Biochemist: The target is a DUF5680 domain-containing protein from candidate-phyla bacteria: MGSVNKKKLVTFLTGARANTYAAGKGKVKPVFPGSTQLEYKEGDWLYRDIYNLGNKIFVGLETVYFKGKPVWSMCYYGDFKKMTEKEIDEILREALIKYKDKVRLWYQVEWKNKNFKYICTPDSREGIEEVSGLEEIYKDREKVYYLYYAGGLIG

The starting design is a 63-residue minibinder: NMTEADEKEAKRLFKRLQRLQAQLEKSIDAGDKSPAAQARRESLRQKIASVRRQLRQIYRAAR

Structure prediction before any mutation:
Amino acid sequence: MGSVNKKKLVTFLTGARANTYAAGKGKVKPVFPGSTQLEYKEGDWLYRDIYNLGNKIFVGLETVYFKGKPVWSMCYYGDFKKMTEKEIDEILREALIKYKDKVRLWYQVEWKNKNFKYICTPDSREGIEEVSGLEEIYKDREKVYYLYYAGGLIG
Amino acid sequence: NMTEADEKEAKRLFKRLQRLQAQLEKSIDAGDKSPAAQARRESLRQKIASVRRQLRQIYRAAR
């Protein structure tokens, strides 16, 4: 693996996530037809999230670049067929903002909001080197959303 | 879907996991590199892994 600064990578990644999908910002012209692409740049660091969305399924790939070289990446697959767009905005996006430093990394996250419970259950140990896990949302004990994620250092 | 019993157990396990993760983070932040401190951190990681396996069984079995 390369010798990228892991603390700076984590700080940049979590900030980039909060400033793109979670905030509804960052959309650029996608490099793949029909995809949605979000980007966030800070100095030598670039964050790209490119995904396909349809049938209330989303499949995508995050990549962090340092000085133009991909150094970290994470793929994901999510299913929100049992959630409305308003519920996605109020529960999922809010959880991603509220716990931006912990979600979809190596921390267990649980947050109860009204009759919803947001859960992120990692499979990986601590550290940005390798992350994997499962994100879920329950509405009154019924699972209405899930997302699998897996990624890590590549540069 | 989860039962009430599963939900109660998941709540208990989550609180234990929060406590374990806080202990591990505190130990890492202190930066003690002695063999005893490293052994404690590894012990915490094993306990965390165990609690995570139990939580995964509850949440991922609830379909």

Which site are we discussing?

Structural biologist: A stretch of strands and loops between the target's Trp106 and Lys143. Residues numbered above 100 are the target's, and the lower ones belong to the two-helix binder. Every structure and outcome here is computed, not measured. The starting design has no reliable docked position.

Biochemist: Would the binder bind better or worse after N1S/R52Q/Y59Q?

Structural biologist: Worse, the prediction says. This shortens the first residue and puts neutral amides in helix 2, but neither version docks convincingly, so contacts cannot explain it.

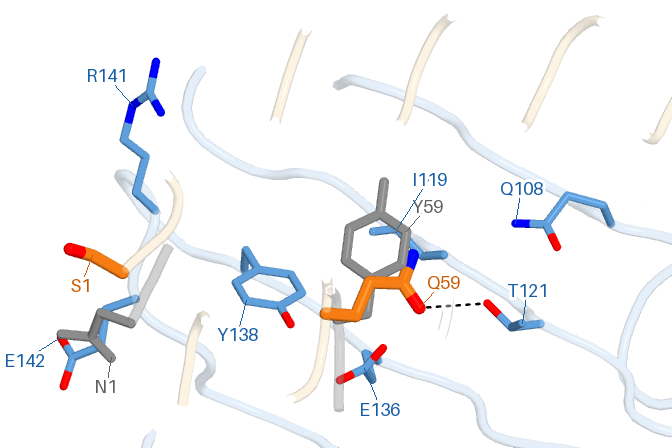
Y59Q and N1S near target Ile119, Glu136, Tyr138 and Glu142, with old side chains gray, new ones orange and target residues blue. These views use one predicted model apiece and draw its polar contacts as dashes; the text follows the consensus of the predictions, so the two can differ.

Biochemist: How would E7D/R45K/A62Y compare with the incumbent, our best design so far?

Structural biologist: Worse, as modelled. The helices keep their charges and helix 2 gains an aromatic ring, yet no clear pose emerges.

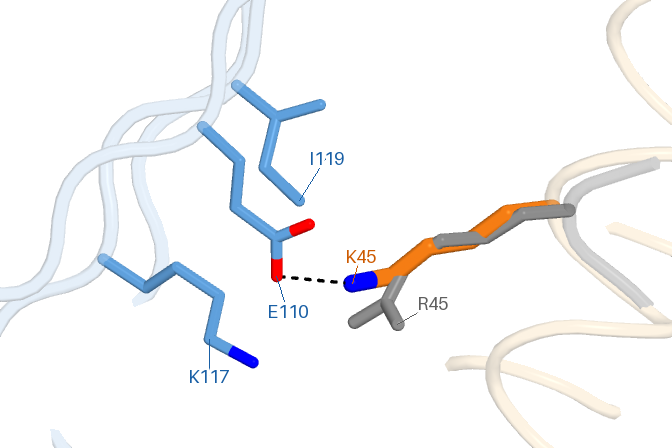
R45K with target Glu110, Lys117 and Ile119, the old binder laid onto the new pose.

Biochemist: What would you expect E7D/F14T/Y59R to do to binding?

Structural biologist: Probably weaken it. Each helix loses an aromatic ring, and the docking stays uncertain.

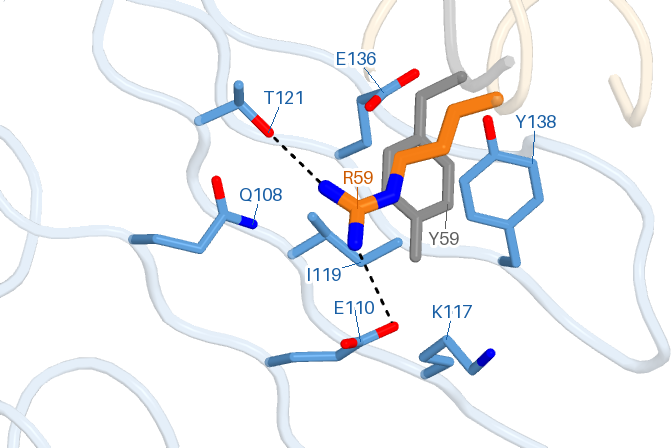
Y59R near target Glu110, Ile119, Glu136 and Tyr138.

Biochemist: Tell me where M2R/E4D/F14Y leaves binding.

Structural biologist: Predicted worse. A positive charge enters the opening loop, while helix 1 gets a shorter acid and a hydroxyl. There is still no dependable interface to interpret.

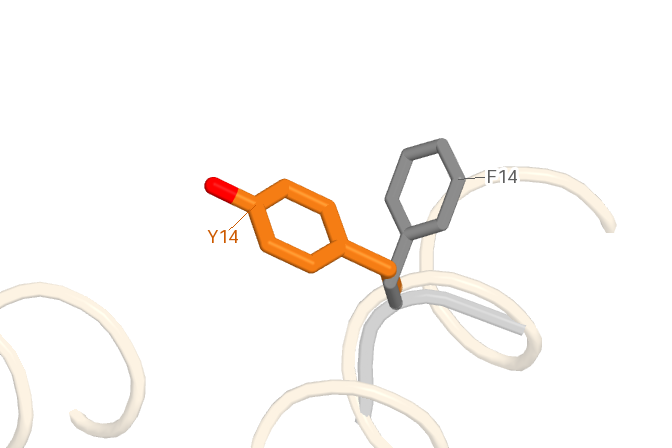
F14Y, the old binder laid onto the new pose, with no target residue close enough to draw.

Biochemist: After F14S/R52Q/Y59Q, how well does it bind?

Structural biologist: Probably about as well as before. A small serine in helix 1 joins the two glutamines without settling the pose. The starting design remains the incumbent.

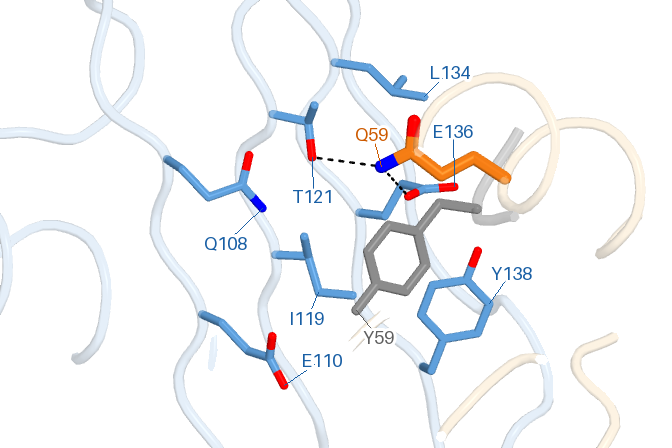
Y59Q near target Ile119, Leu134, Glu136 and Tyr138.

Biochemist: Better or worse after M2L/K11S?

Structural biologist: Predicted better, so this becomes the incumbent, and a defined pose appears. Leu2, in the opening loop, rests against Tyr138 and Arg141 and forms a backbone-to-backbone hydrogen bond with Arg141. Ser11 in helix 1 makes no lasting contact. Leucine may anchor the loop, though removing Lys11's charge could matter too.

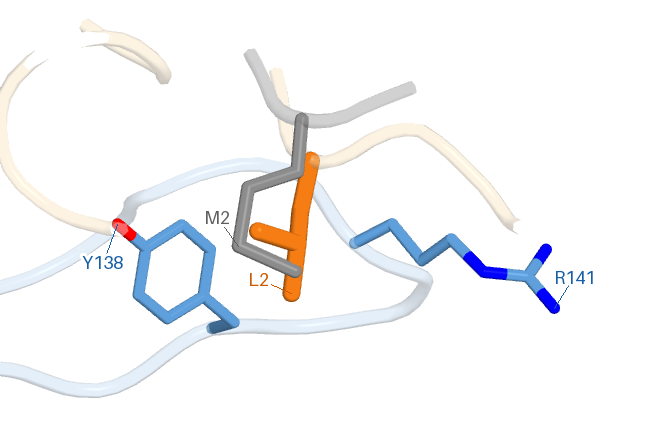
M2L beside target Tyr138 and Arg141.

Biochemist: How would F14K/L17H compare with the incumbent?

Structural biologist: Far worse in the model, and the pose is lost. In helix 1, Phe14 lies against Gln108, Val109 and Glu110, and Leu17 against Gln108. Lysine and histidine may fit that surface poorly, but their effects cannot be separated.

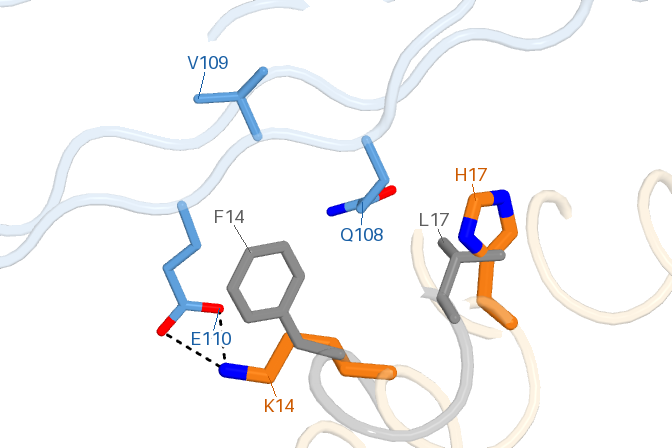
F14K and L17H by target Gln108, Val109 and Glu110.

Biochemist: What do you expect from E7R/Y59F?

Structural biologist: Probably much weaker binding, with no settled pose. Glu7 forms a salt bridge with Arg141, which an arginine would tend to repel. Tyr59 hydrogen-bonds to Glu110 and Lys117 and packs against Ile119 and Tyr138. Phenylalanine keeps the ring but lacks the hydroxyl.

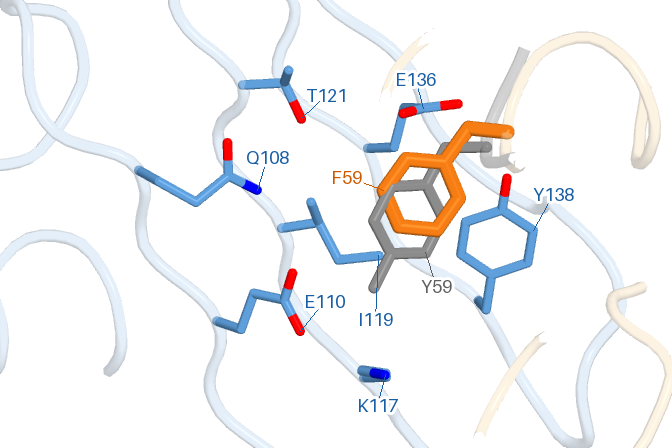
Y59F laid onto the earlier pose, near target Glu110, Lys117, Ile119 and Tyr138.

Biochemist: Where does E25D/R45D leave binding?

Structural biologist: Predicted better, and both are kept. In helix 2, Arg45's salt bridge with Glu126 gives way to one between Asp45 and Arg125, so the reversed charge finds a neighboring partner. Asp25 in helix 1 drops Glu25's hydrogen bond to Tyr107. Elsewhere, Asn1 gains a hydrogen bond to the Lys143 backbone, Arg56 loses its salt bridge with Asp123, and Arg52 now lies against the like-charged Arg125.

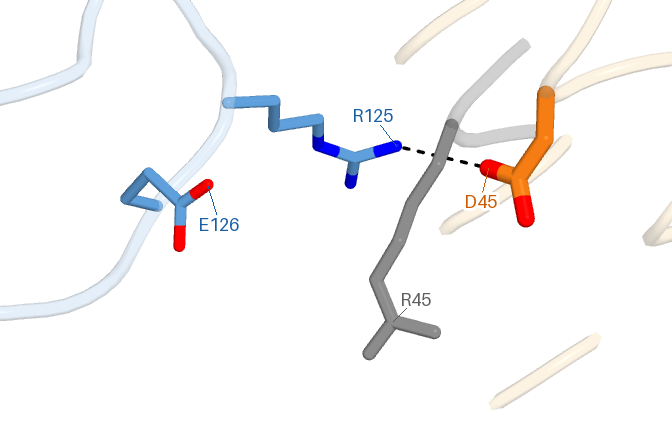
R45D beside target Arg125 and Glu126.

Biochemist: How well does it bind after E4D/L55I?

Structural biologist: Probably far less well, and the docking becomes uncertain. Glu4 only grazes Arg141, while Leu55 in helix 2 leans on Gln108. Isoleucine's branching near the backbone may disturb the helix or its fit, though either substitution could be responsible.

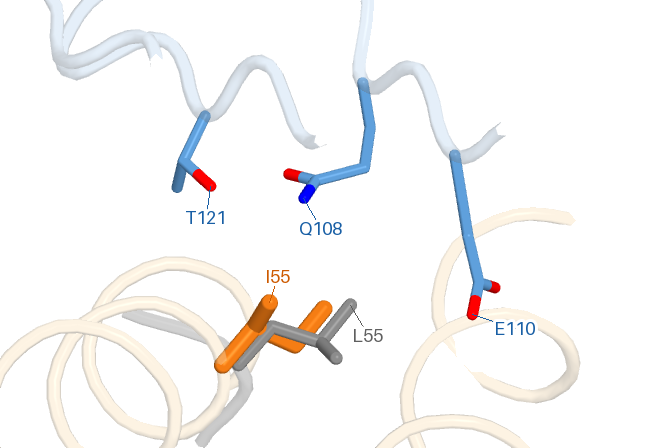
L55I near target Gln108, Glu110 and Thr121.

Biochemist: Better or worse after T3W/Y59L?

Structural biologist: Much worse, apparently, with no reliable predicted pose. Thr3 just brushes Arg141, and tryptophan adds considerable bulk to that loop. Leucine cannot reproduce Tyr59's hydrogen bonds to Glu110 and Lys117.

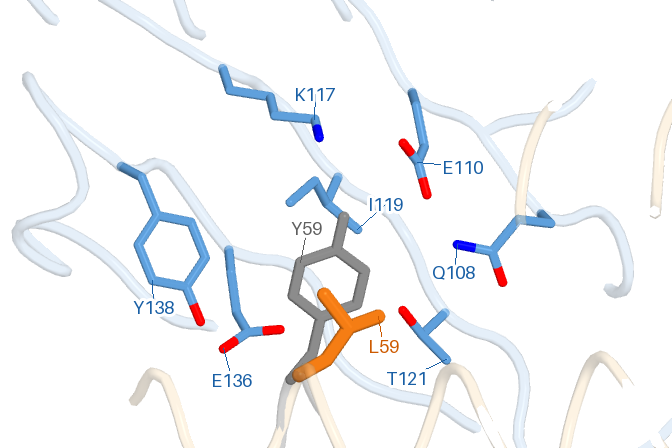
Y59L laid onto the earlier pose, near target Glu110, Lys117, Ile119 and Tyr138.

Biochemist: How would Q57A/Y59Q compare with the incumbent?

Structural biologist: Far worse, as computed, and again the pose dissolves. Gln57 has no stable target contact, so suspicion falls on losing Tyr59's hydrogen bonds and its ring against Ile119 and Tyr138.

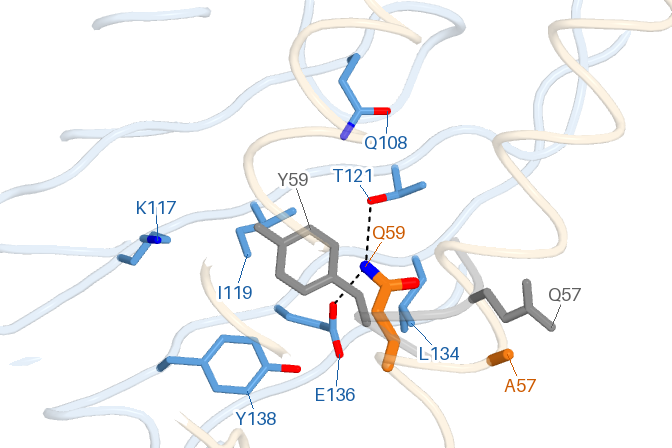
Y59Q and Q57A, with target Lys117, Ile119, Glu136 and Tyr138.

Biochemist: What should N1D/L2E/L24S do to binding?

Structural biologist: Probably weaken it greatly, leaving no clear docking. Asn1 touches Glu142, which may repel an aspartate. Glutamate replaces the hydrophobic Leu2 against Tyr138 and Arg141. Leu24 hardly reaches Arg125, but serine could loosen helix 1.

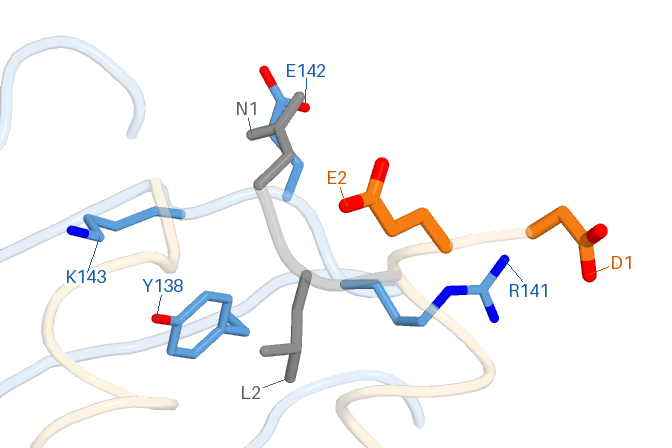
L2E and N1D laid onto the earlier pose, by target Tyr138, Arg141, Glu142 and Lys143.

Biochemist: Tell me where L2I/E7K/F14Y leaves it.

Structural biologist: Predicted far worse, without a trustworthy pose. Lysine reverses the charge that pairs Glu7 with Arg141, a plausible cause. However, reshaping Leu2 and enlarging Phe14, which rests on Gln108 and Glu110, could also contribute.

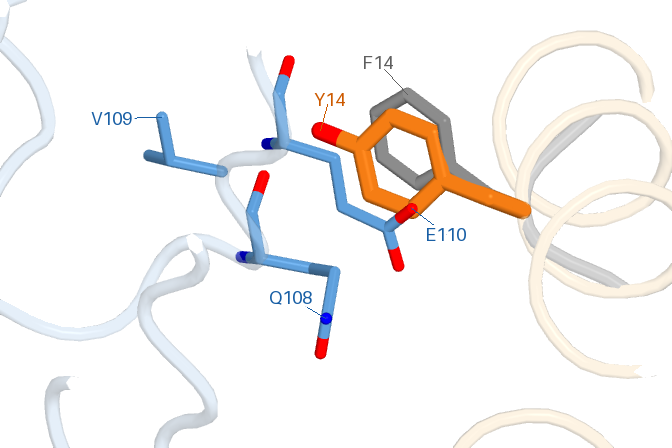
F14Y laid onto the earlier pose, by target Gln108, Val109 and Glu110.

Biochemist: How well does it bind after E7D/A36K/R52Q?

Structural biologist: Probably better, making this the incumbent. Asp7 still touches Arg141, but its salt bridge moves to Lys117. Gln52 gives up Arg52's hydrogen bond to the Trp106 backbone and forms one with Arg125, plausibly relieving the repulsion between arginines. Position 36 makes no steady contact either way. Ile48 also settles against Arg125, and Ser11 hydrogen-bonds to Lys112. E7D and R52Q both appear in earlier unsuccessful candidates, so context seems to matter.

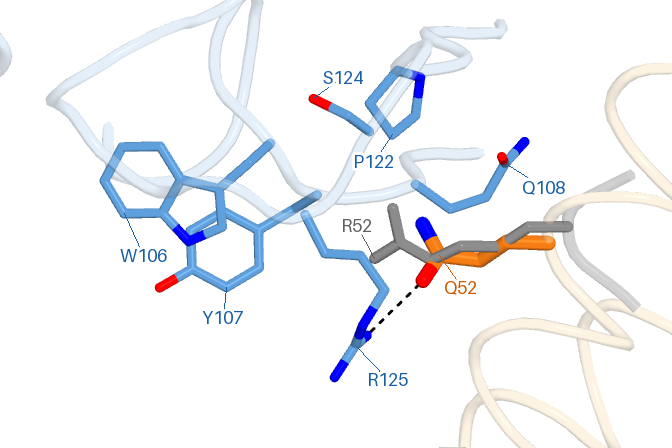
R52Q near target Trp106, Pro122 and Arg125.

Biochemist: Better or worse after A10F/F14S/Y59Q?

Structural biologist: Far better in the prediction, and all three are carried forward. The pose shifts. Ala10 scarcely reaches Glu110 and Lys117, whereas Phe10 packs against Ile119. Ser14 adds hydrogen bonds to Gln108 and Glu110, where Phe14 only packs. Gln59 leaves the tyrosine's partners and hydrogen-bonds to Glu136. Ser11 trades Lys112 for Glu110 and Lys117, and Gln18 bonds to the Gln108 backbone. Gln52 loses its hydrogen bond to Arg125, and Leu55 leaves Gln108.

I infer that Phe10 and the serines take over Tyr59's roles. That would explain why Y59Q succeeds here but not in candidates lacking Phe10, although no substitution is isolated.

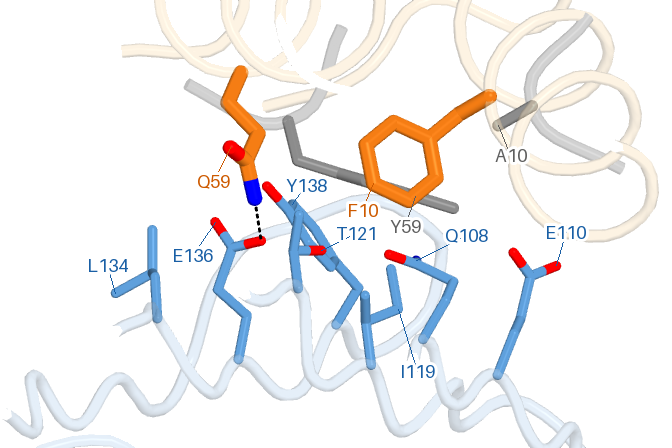
Y59Q and A10F near target Glu110, Ile119, Glu136 and Tyr138.

Biochemist: How would L2Y/S14D compare with the incumbent?

Structural biologist: Far worse, as modelled, and the pose is lost. Tyrosine may be too large for Leu2's place against Tyr138 and Arg141, and aspartate puts a negative charge where Ser14 hydrogen-bonds to Glu110.

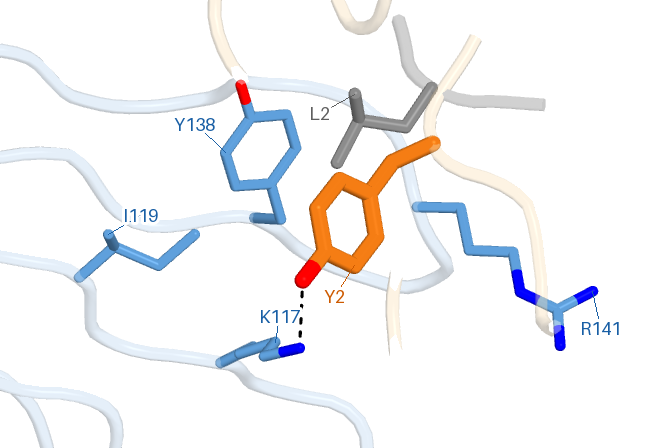
L2Y near target Lys117, Ile119, Tyr138 and Arg141.

Biochemist: Which design is best overall?

Structural biologist: The incumbent from A10F/F14S/Y59Q, which has a confidently modelled interface and is predicted to bind far better than the start: NLTEADDKEFSRLSKRLQRLQAQLDKSIDAGDKSPKAQARRESLDQKIASVQRQLRQIQRAAR

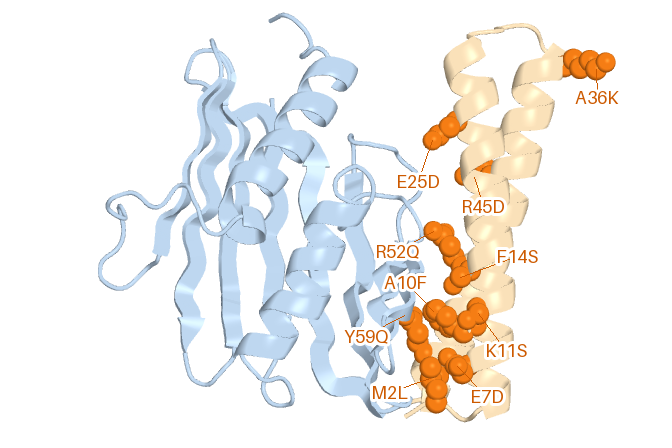
The final complex, with the target pale blue, the binder pale orange and side chains that differ from the start as orange spheres.

Biochemist: What does this target want from a binder?

Structural biologist: The predictions favor two hydrophobic anchors: Leu2 against Tyr138 and Arg141, and an aromatic ring against Ile119, here Phe10. Along helix 1, they favor small hydrogen-bonding side chains at 11 and 14, facing Gln108, Glu110 and Lys117. Leu17, Gln18, Gln21 and Asp25 extend the interface along Trp106 to Gln108, with Asp25 hydrogen-bonding to Tyr107 in the final model.

They also favor complementary charges: Asp7 with Lys117, Asp45 with Arg125, and Arg56, paired once more with Asp123. Neutral amides suit 52, beside Arg125, and 59, facing Glu136, while Leu55 rests on Thr121.

They argue against a positive charge at 7, either charge at 14, replacing Leu2, and removing Tyr59 unless other residues cover its contacts. Since every candidate combines substitutions, these preferences are inferences that depend on the surrounding design.